Client: How does a nanobody grip a patch where charged side chains sit among hydrophobic ones and exposed backbone? My target is 2-iminobutanoate/2-iminopropanoate deaminase.

Target: MSSIIRKIINTSKAPAAIGPYSQAVVVDRTMYVSGQLGMDPASGQLVEGGVQAQTKQALVNMGEILKEAGCGYDSVVKTTVLLADMNDFVSVNDVYKTFFSSSFPARAAYQVAALPRGGLVEIEAVAVLGPLTEVS

Starting nanobody: QVQLQESGGGLVQPGGSLRLSCAASGFTFDAYAMSWVRQAPGEGREWVSSITWNGKFTYYADSVKGRFTIARDNVKNTLYLLMDSLKSDDTAVYYCARGGPYNASKFDSWGQGTQVTVSS

The two are predicted to dock like this:
């Protein structure tokens, strides 16, 4: 009987895990990426510029975690977008679509009562490691 | 100019082992994920294994998991594939492939390939 391999992904180029979680976990070839806030990894603070700036930074942080695991945005198959205010959804989409410009992940998006640190957006993801073949 | 040169292929009996090497030059090797891809006669290319830029994480196709080991030496700019418990289905040309920066899910450069033949 062979055991299932679990890999813990950690990079200093994304905000450190400051609680009982990992930035991402890989089991076999499936990668679960923790929700990313629009936080500057160096300062540990939310970036200025509102929800669009926070969305950009959240997706940049996600990209660093994906890079550490050996994949990229095109490896992401599922996202969940948590919003402080559902009225921001169109503004978030305007940034989001520049990172996921083709073969969009499956997605849920919804408003929550609050996000950590008073954040305006949080994005989590599931990715698959290794090349993917698109079929029509 | 990106250059990838594979070596170490050959004829081997079922159950045997081989070690493939890929010498890399013309780019910053430790900024790129690297992969092995194989092509059997009359078939399309099949991804075999990938390794992150720093060598920390490795991934394998189900068909080779537990039998093959990918490794890299970022000092010598060399990628390796240790193949154990070889089967006739492993007969193929094996290519060294450079991923995009940090991303092993795409390939932007290829070597010429090295032939591995598994037969009794």

Consultant: It has to cover nonpolar surface while giving buried polar groups a partner. All structures and binding outcomes here are computed, with nothing measured experimentally. Numbering runs sequentially along each chain, without an antibody scheme. Each round edits the incumbent, the best binder so far, and is judged against it.

Client: Characterise T52→H + Y59→E + Y102→T. T52 grazes target E68, A69 and G70. Y59 lies against target K7, A69 and L129, hydrogen-bonding to A69's backbone, and Y102 meets target K67.

Consultant: Predicted binding is greatly impaired. No reliable pose emerges, so the damage cannot be traced to one edit.

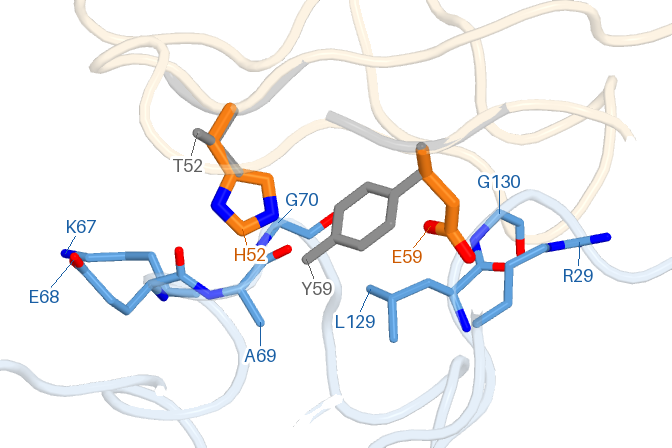
Binder T52→H + Y59→E, overlaid on the earlier pose near target A69, G70 and L129, with old side chains gray, new ones orange and target residues blue. These views use one predicted model apiece and draw its polar contacts as dashes; only those that persist from model to model count as bonds in the text.

Client: Which way does binding move with F57→Y + N103→S + K106→R? F57 covers target K7 and I9, N103 touches target C71 and hydrogen-bonds to D74, and K106 salt-bridges that same aspartate.

Consultant: Sharply downward, in the prediction. The edits look conservative, yet leave no dependable pose to interpret.

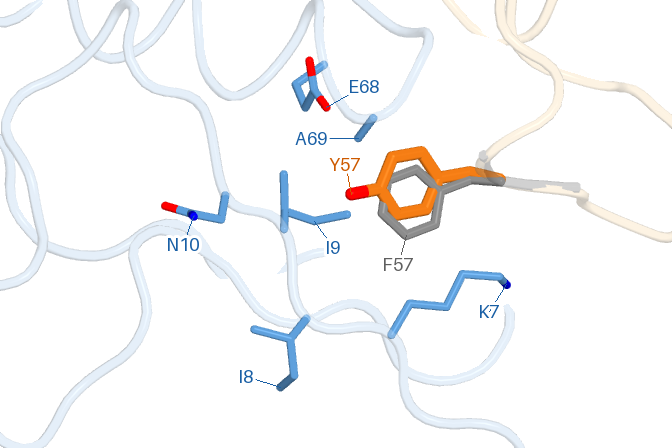
Binder F57→Y beside target K7, I9 and E68.

Client: How does F57→Y alone, over target K7 and I9, affect recognition?

Consultant: Predicted recognition suffers badly, and the pose is again uncertain. The added hydroxyl may be awkward to accommodate in this particular design.

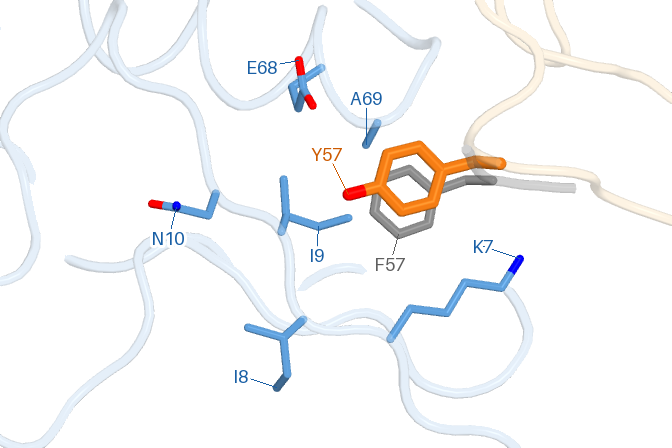
Binder F57→Y near target K7 through N10, E68 and A69.

Client: Does F57→W + N103→F + F107→L make a better or worse binder? The old residues touch target K7 and I9, C71 and D74, and P131, respectively.

Consultant: A far worse one is predicted, with no trustworthy placement. Phenylalanine cannot replace N103's side-chain hydrogen bonding, which might contribute.

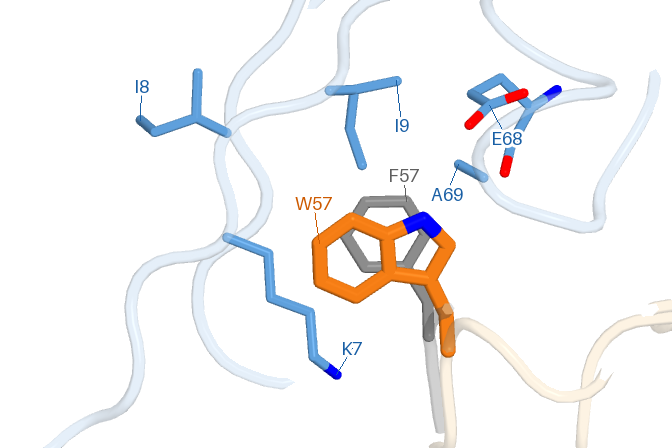
Binder F57→W beside target K7, I8 and I9.

Client: True or false: T58→P + Y102→G + N103→S costs binding. T58 brushes target K7, Y102 meets target K67, and N103 engages target C71 and D74.

Consultant: True, much of the predicted binding is lost, along with any clear pose. Proline restricts the backbone and glycine loosens it, so altered loop shapes are plausible.

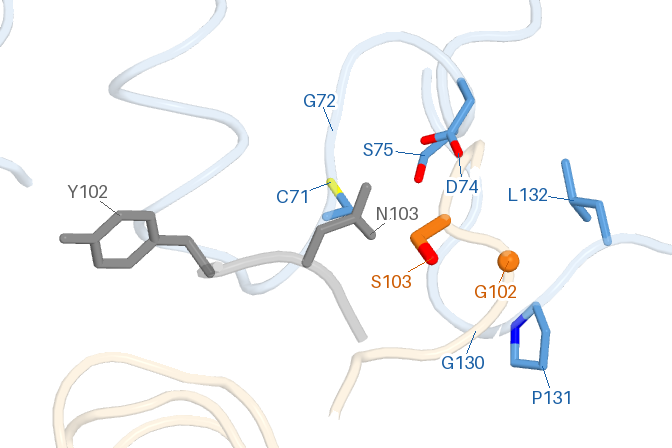
Binder N103→S + Y102→G, overlaid on the earlier pose near target C71, D74 and S75.

Client: Does F57→W alone, at the target's K7 and I9 patch, improve binding?

Consultant: Yes, predicted binding goes up, making this the incumbent. W57 touches the same residues, perhaps covering them more fully with its larger ring. That points to N103→F, F107→L or the combination as the trouble in round four.

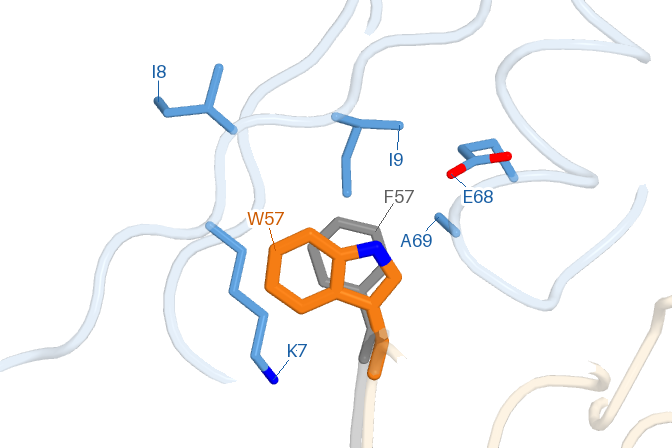
Binder F57→W among target K7, I9, E68 and A69.

Client: Characterise K56→S. In this incumbent, K56 only skims target E68.

Consultant: Modelled binding is severely impaired, with no settled pose. Such light contact hardly explains that, though the lysine's charge may attract the glutamate from a distance.

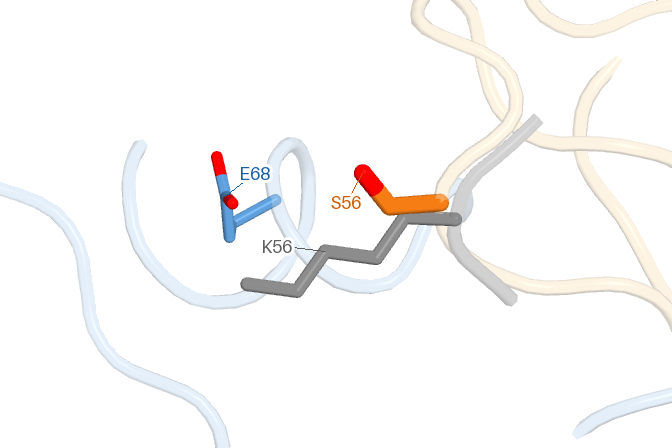
Binder K56→S beside target E68.

Client: Where does T52→S + W53→H + S105→Y take binding? T52 grazes target E68 through G70, W53 brushes target K67 and E68, and S105 hydrogen-bonds to target S75.

Consultant: Steeply upward in the prediction, and all three edits carry forward. Y105 hydrogen-bonds to the backbone of target G70 and G130 and nestles against C71, L129, G130 and P131. H53 rests on target K67 and, like binder N54, hydrogen-bonds to target E68, while S52 stays peripheral. Binder Y102 gains contact with target G63 and E64. These gains seem to outweigh losses such as binder K65's salt bridge to target D28, though no edit is isolated.

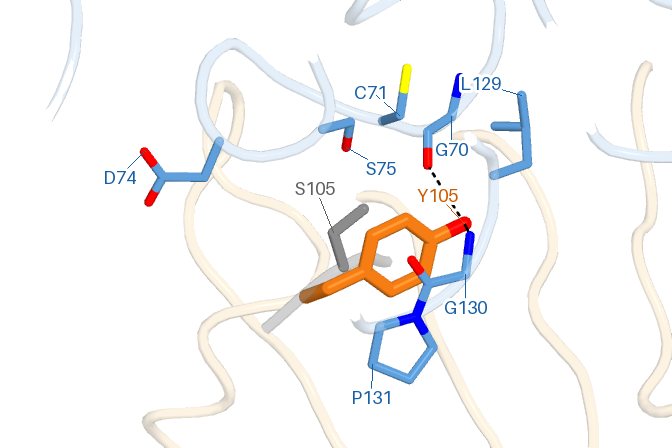
Binder S105→Y among target G70, C71, L129, G130 and P131.

Client: What happens to recognition with W57→H + Y59→M + P101→Q? W57 covers target K7 through I9 and A69, Y59 holds target A69's backbone and L129, and P101 skims target K67 and C71.

Consultant: Predicted recognition suffers greatly. H57 loses target K7 and I8, M59 reaches target R29 but lacks the backbone bond, and Q101 has no stable partner. A new salt bridge from binder D62 to target R29 apparently cannot compensate.

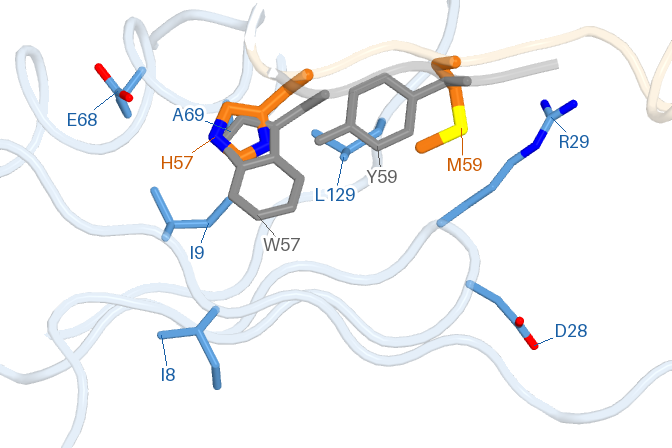
Binder W57→H + Y59→M near target I9, R29, A69 and L129.

Client: Is the binder better or worse with N54→K + K56→R + A104→L? N54 hydrogen-bonds to target E68, K56 grazes it, and A104 sits against target C71.

Consultant: Much worse, as modelled. K54 and R56 both salt-bridge target E68, but binder H53 loses its bond there. L104 lies on target G70, and binder Y105 loses target C71. The bulkier leucine may disturb that packing.

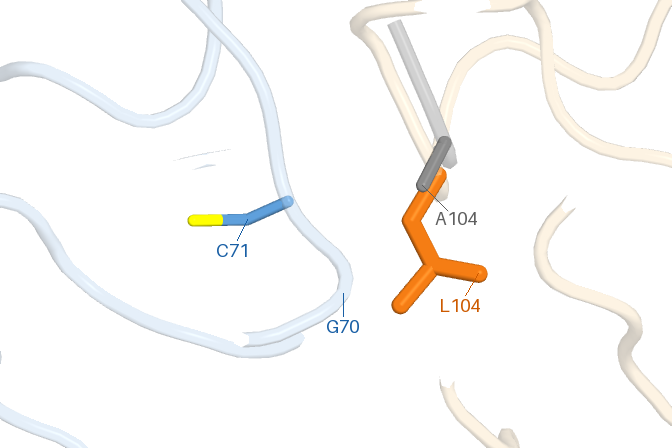
Binder A104→L beside target G70 and C71.

Client: True or false: Y105→N costs binding. Y105 spans the target's G70–C71 and L129–P131 loops.

Consultant: True, the predicted loss is large. N105 makes no lasting contact and the pose shifts, bringing binder P101 against target C71, L129 and G130. This single edit suggests that bridging those loops takes tyrosine's reach and broad ring.

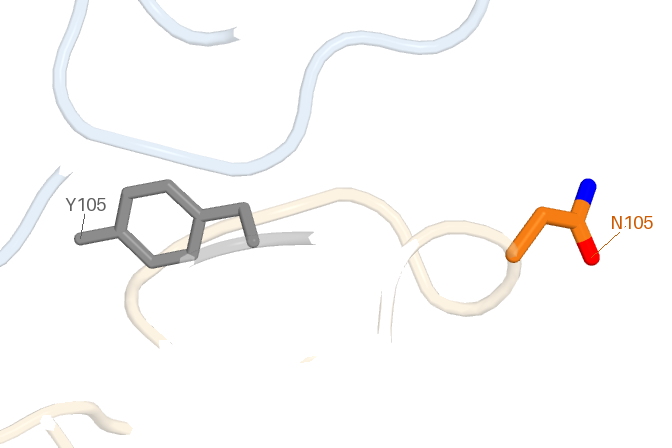
Binder Y105→N, with the old binder overlaid on the new pose and no target residue near enough to draw.

Client: Does A31→D + T58→A + K106→R improve binding? A31 brushes target K67, T58's backbone hydrogen-bonds to target K7, and K106 hardly reaches target D74.

Consultant: Yes, predicted binding rises, and this becomes the incumbent. R106 salt-bridges target D74, A58 keeps the backbone bond, and D31 remains marginal. Binder N103 also gains a bond to target Y73's backbone. Arginine's guanidinium suits a carboxylate, but the credit belongs to the set.

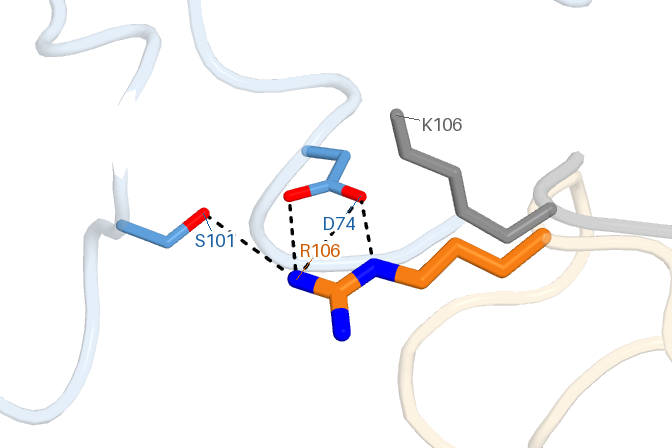
Binder K106→R near target D74 and S101.

Client: Characterise S52→T + N54→L + Y102→M. S52 skims target E68 through G70, and N54 bonds to target E68. Y102 lies along target G63, E64, K67 and Y73, hydrogen-bonding to E64 and, backbone to backbone, to Y73.

Consultant: Binding is predicted to be heavily impaired. T52 presses on target A69 and G70, but L54 finds no steady partner and M102 retains only target Y73. Binder N103 and Y105 also lose bonds to the target backbone. Removing polar groups probably unravels a wider network.

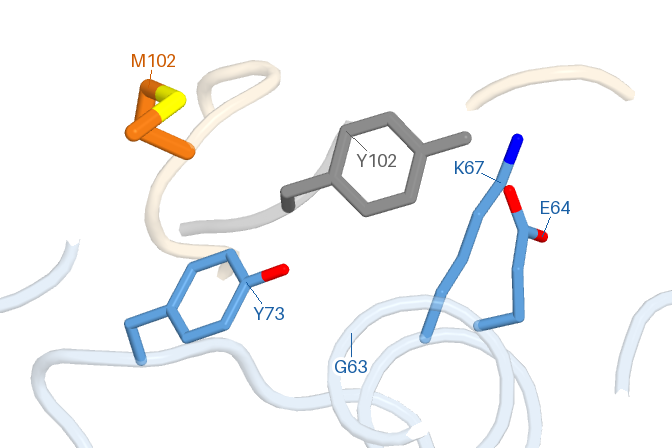
Binder Y102→M near target G63, E64, K67 and Y73.

Client: Which way does binding go with W57→Y + A58→T + Y102→L? W57 covers target K7 through I9, A58's backbone bonds to target K7, and Y102 has the contacts just described.

Consultant: Downward, by prediction. Y57 is accommodated here, hydrogen-bonding to target I8's backbone, and T58 keeps its bond. However, L102 merely grazes target G72 and Y73, and binder N103 loses its bonds to the target backbone. Those losses are the likelier cause.

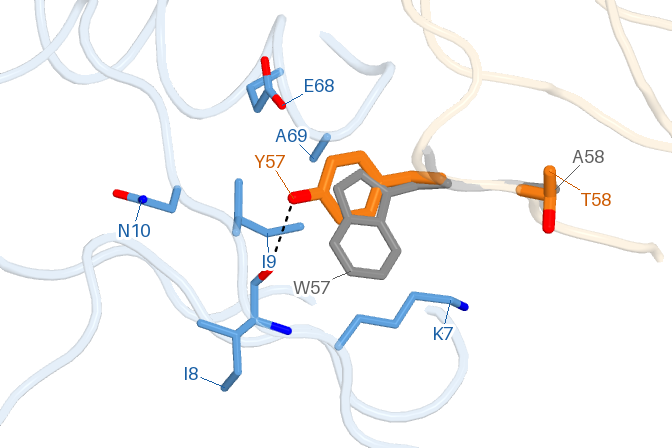
Binder W57→Y + A58→T near target K7, I8, I9 and A69.

Client: How does recognition respond to Y59→G + P101→W + A104→N? Y59 holds target A69's backbone and L129, P101 brushes target K67, and A104 meets target C71.

Consultant: Modelled recognition suffers severely, with no convincing pose. Removing one ring while adding bulk elsewhere could spoil the fit, but the causes cannot be separated.

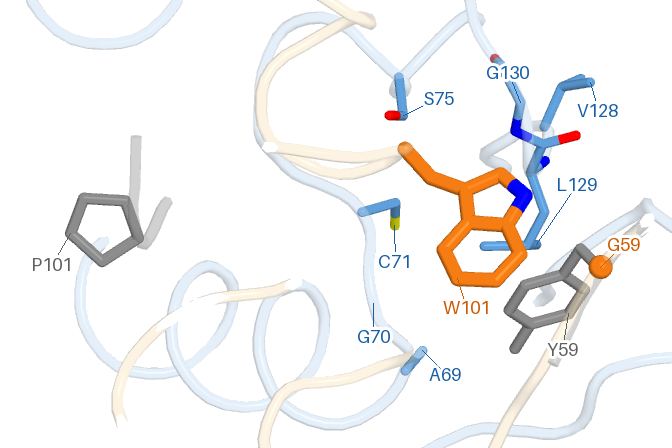
Binder P101→W + Y59→G, overlaid on the earlier pose near target A69, C71 and L129.

Client: Does W57→F, over target K7, I8 and I9, give a better or worse binder?

Consultant: Neither: predicted binding is comparable, so the incumbent keeps W57. F57 touches target K7, I9 and E68. Tryptophan's earlier advantage may matter less with more support elsewhere.

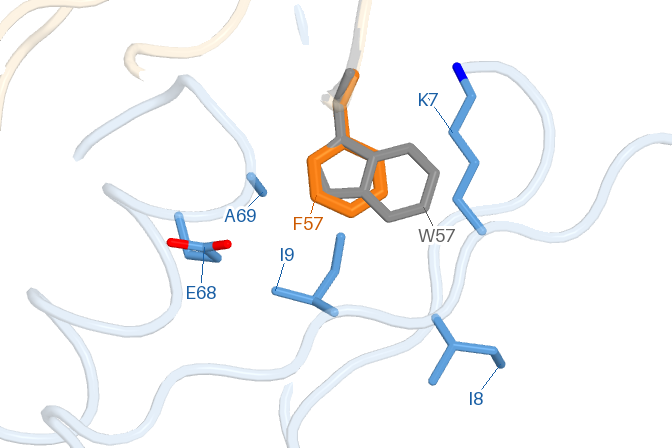
Binder W57→F beside target K7, I8, I9 and E68.

Client: Which design comes out best?

Consultant: The round twelve incumbent, carrying A31→D + T52→S + W53→H + F57→W + T58→A + S105→Y + K106→R. It has a confidently modelled interface and is predicted to bind far better than the start.

Its sequence: QVQLQESGGGLVQPGGSLRLSCAASGFTFDDYAMSWVRQAPGEGREWVSSISHNGKWAYYADSVKGRFTIARDNVKNTLYLLMDSLKSDDTAVYYCARGGPYNAYRFDSWGQGTQVTVSS

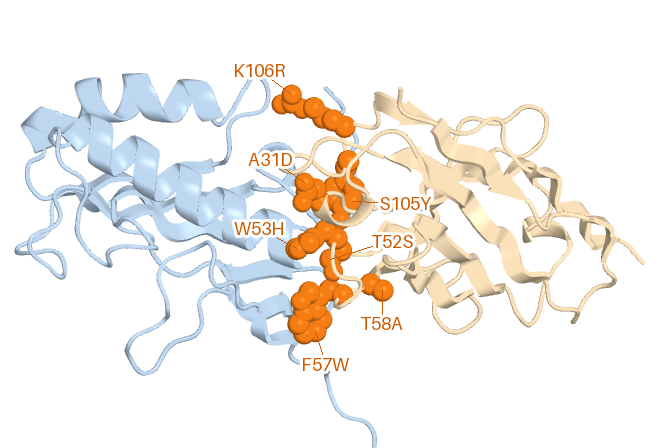
The whole final complex, with the target pale blue, the binder pale orange and side chains that differ from the start as orange spheres.

Client: So what does this target want from a binder?

Consultant: The predictions favor tyrosines that both pack and hydrogen-bond. The clearest is Y105, between the target's G70 and G130 loops. Grouped edits also support Y102 along the target helix bearing E64, and Y59 at target A69 and L129. Binder position 57 suits tryptophan or, in the improved design, phenylalanine over target K7 and I9, while framework W47 covers target R29, G130 and P131.

Around those rings, the predictions favor polar partners for the target's acids: binder N54 and K56 near E68, and binder N103 and R106 at D74. They argue against replacing those tyrosines or shortening K56 to serine and, less certainly, against enlarging A104 or adding salt bridges at the expense of existing packing and hydrogen bonds.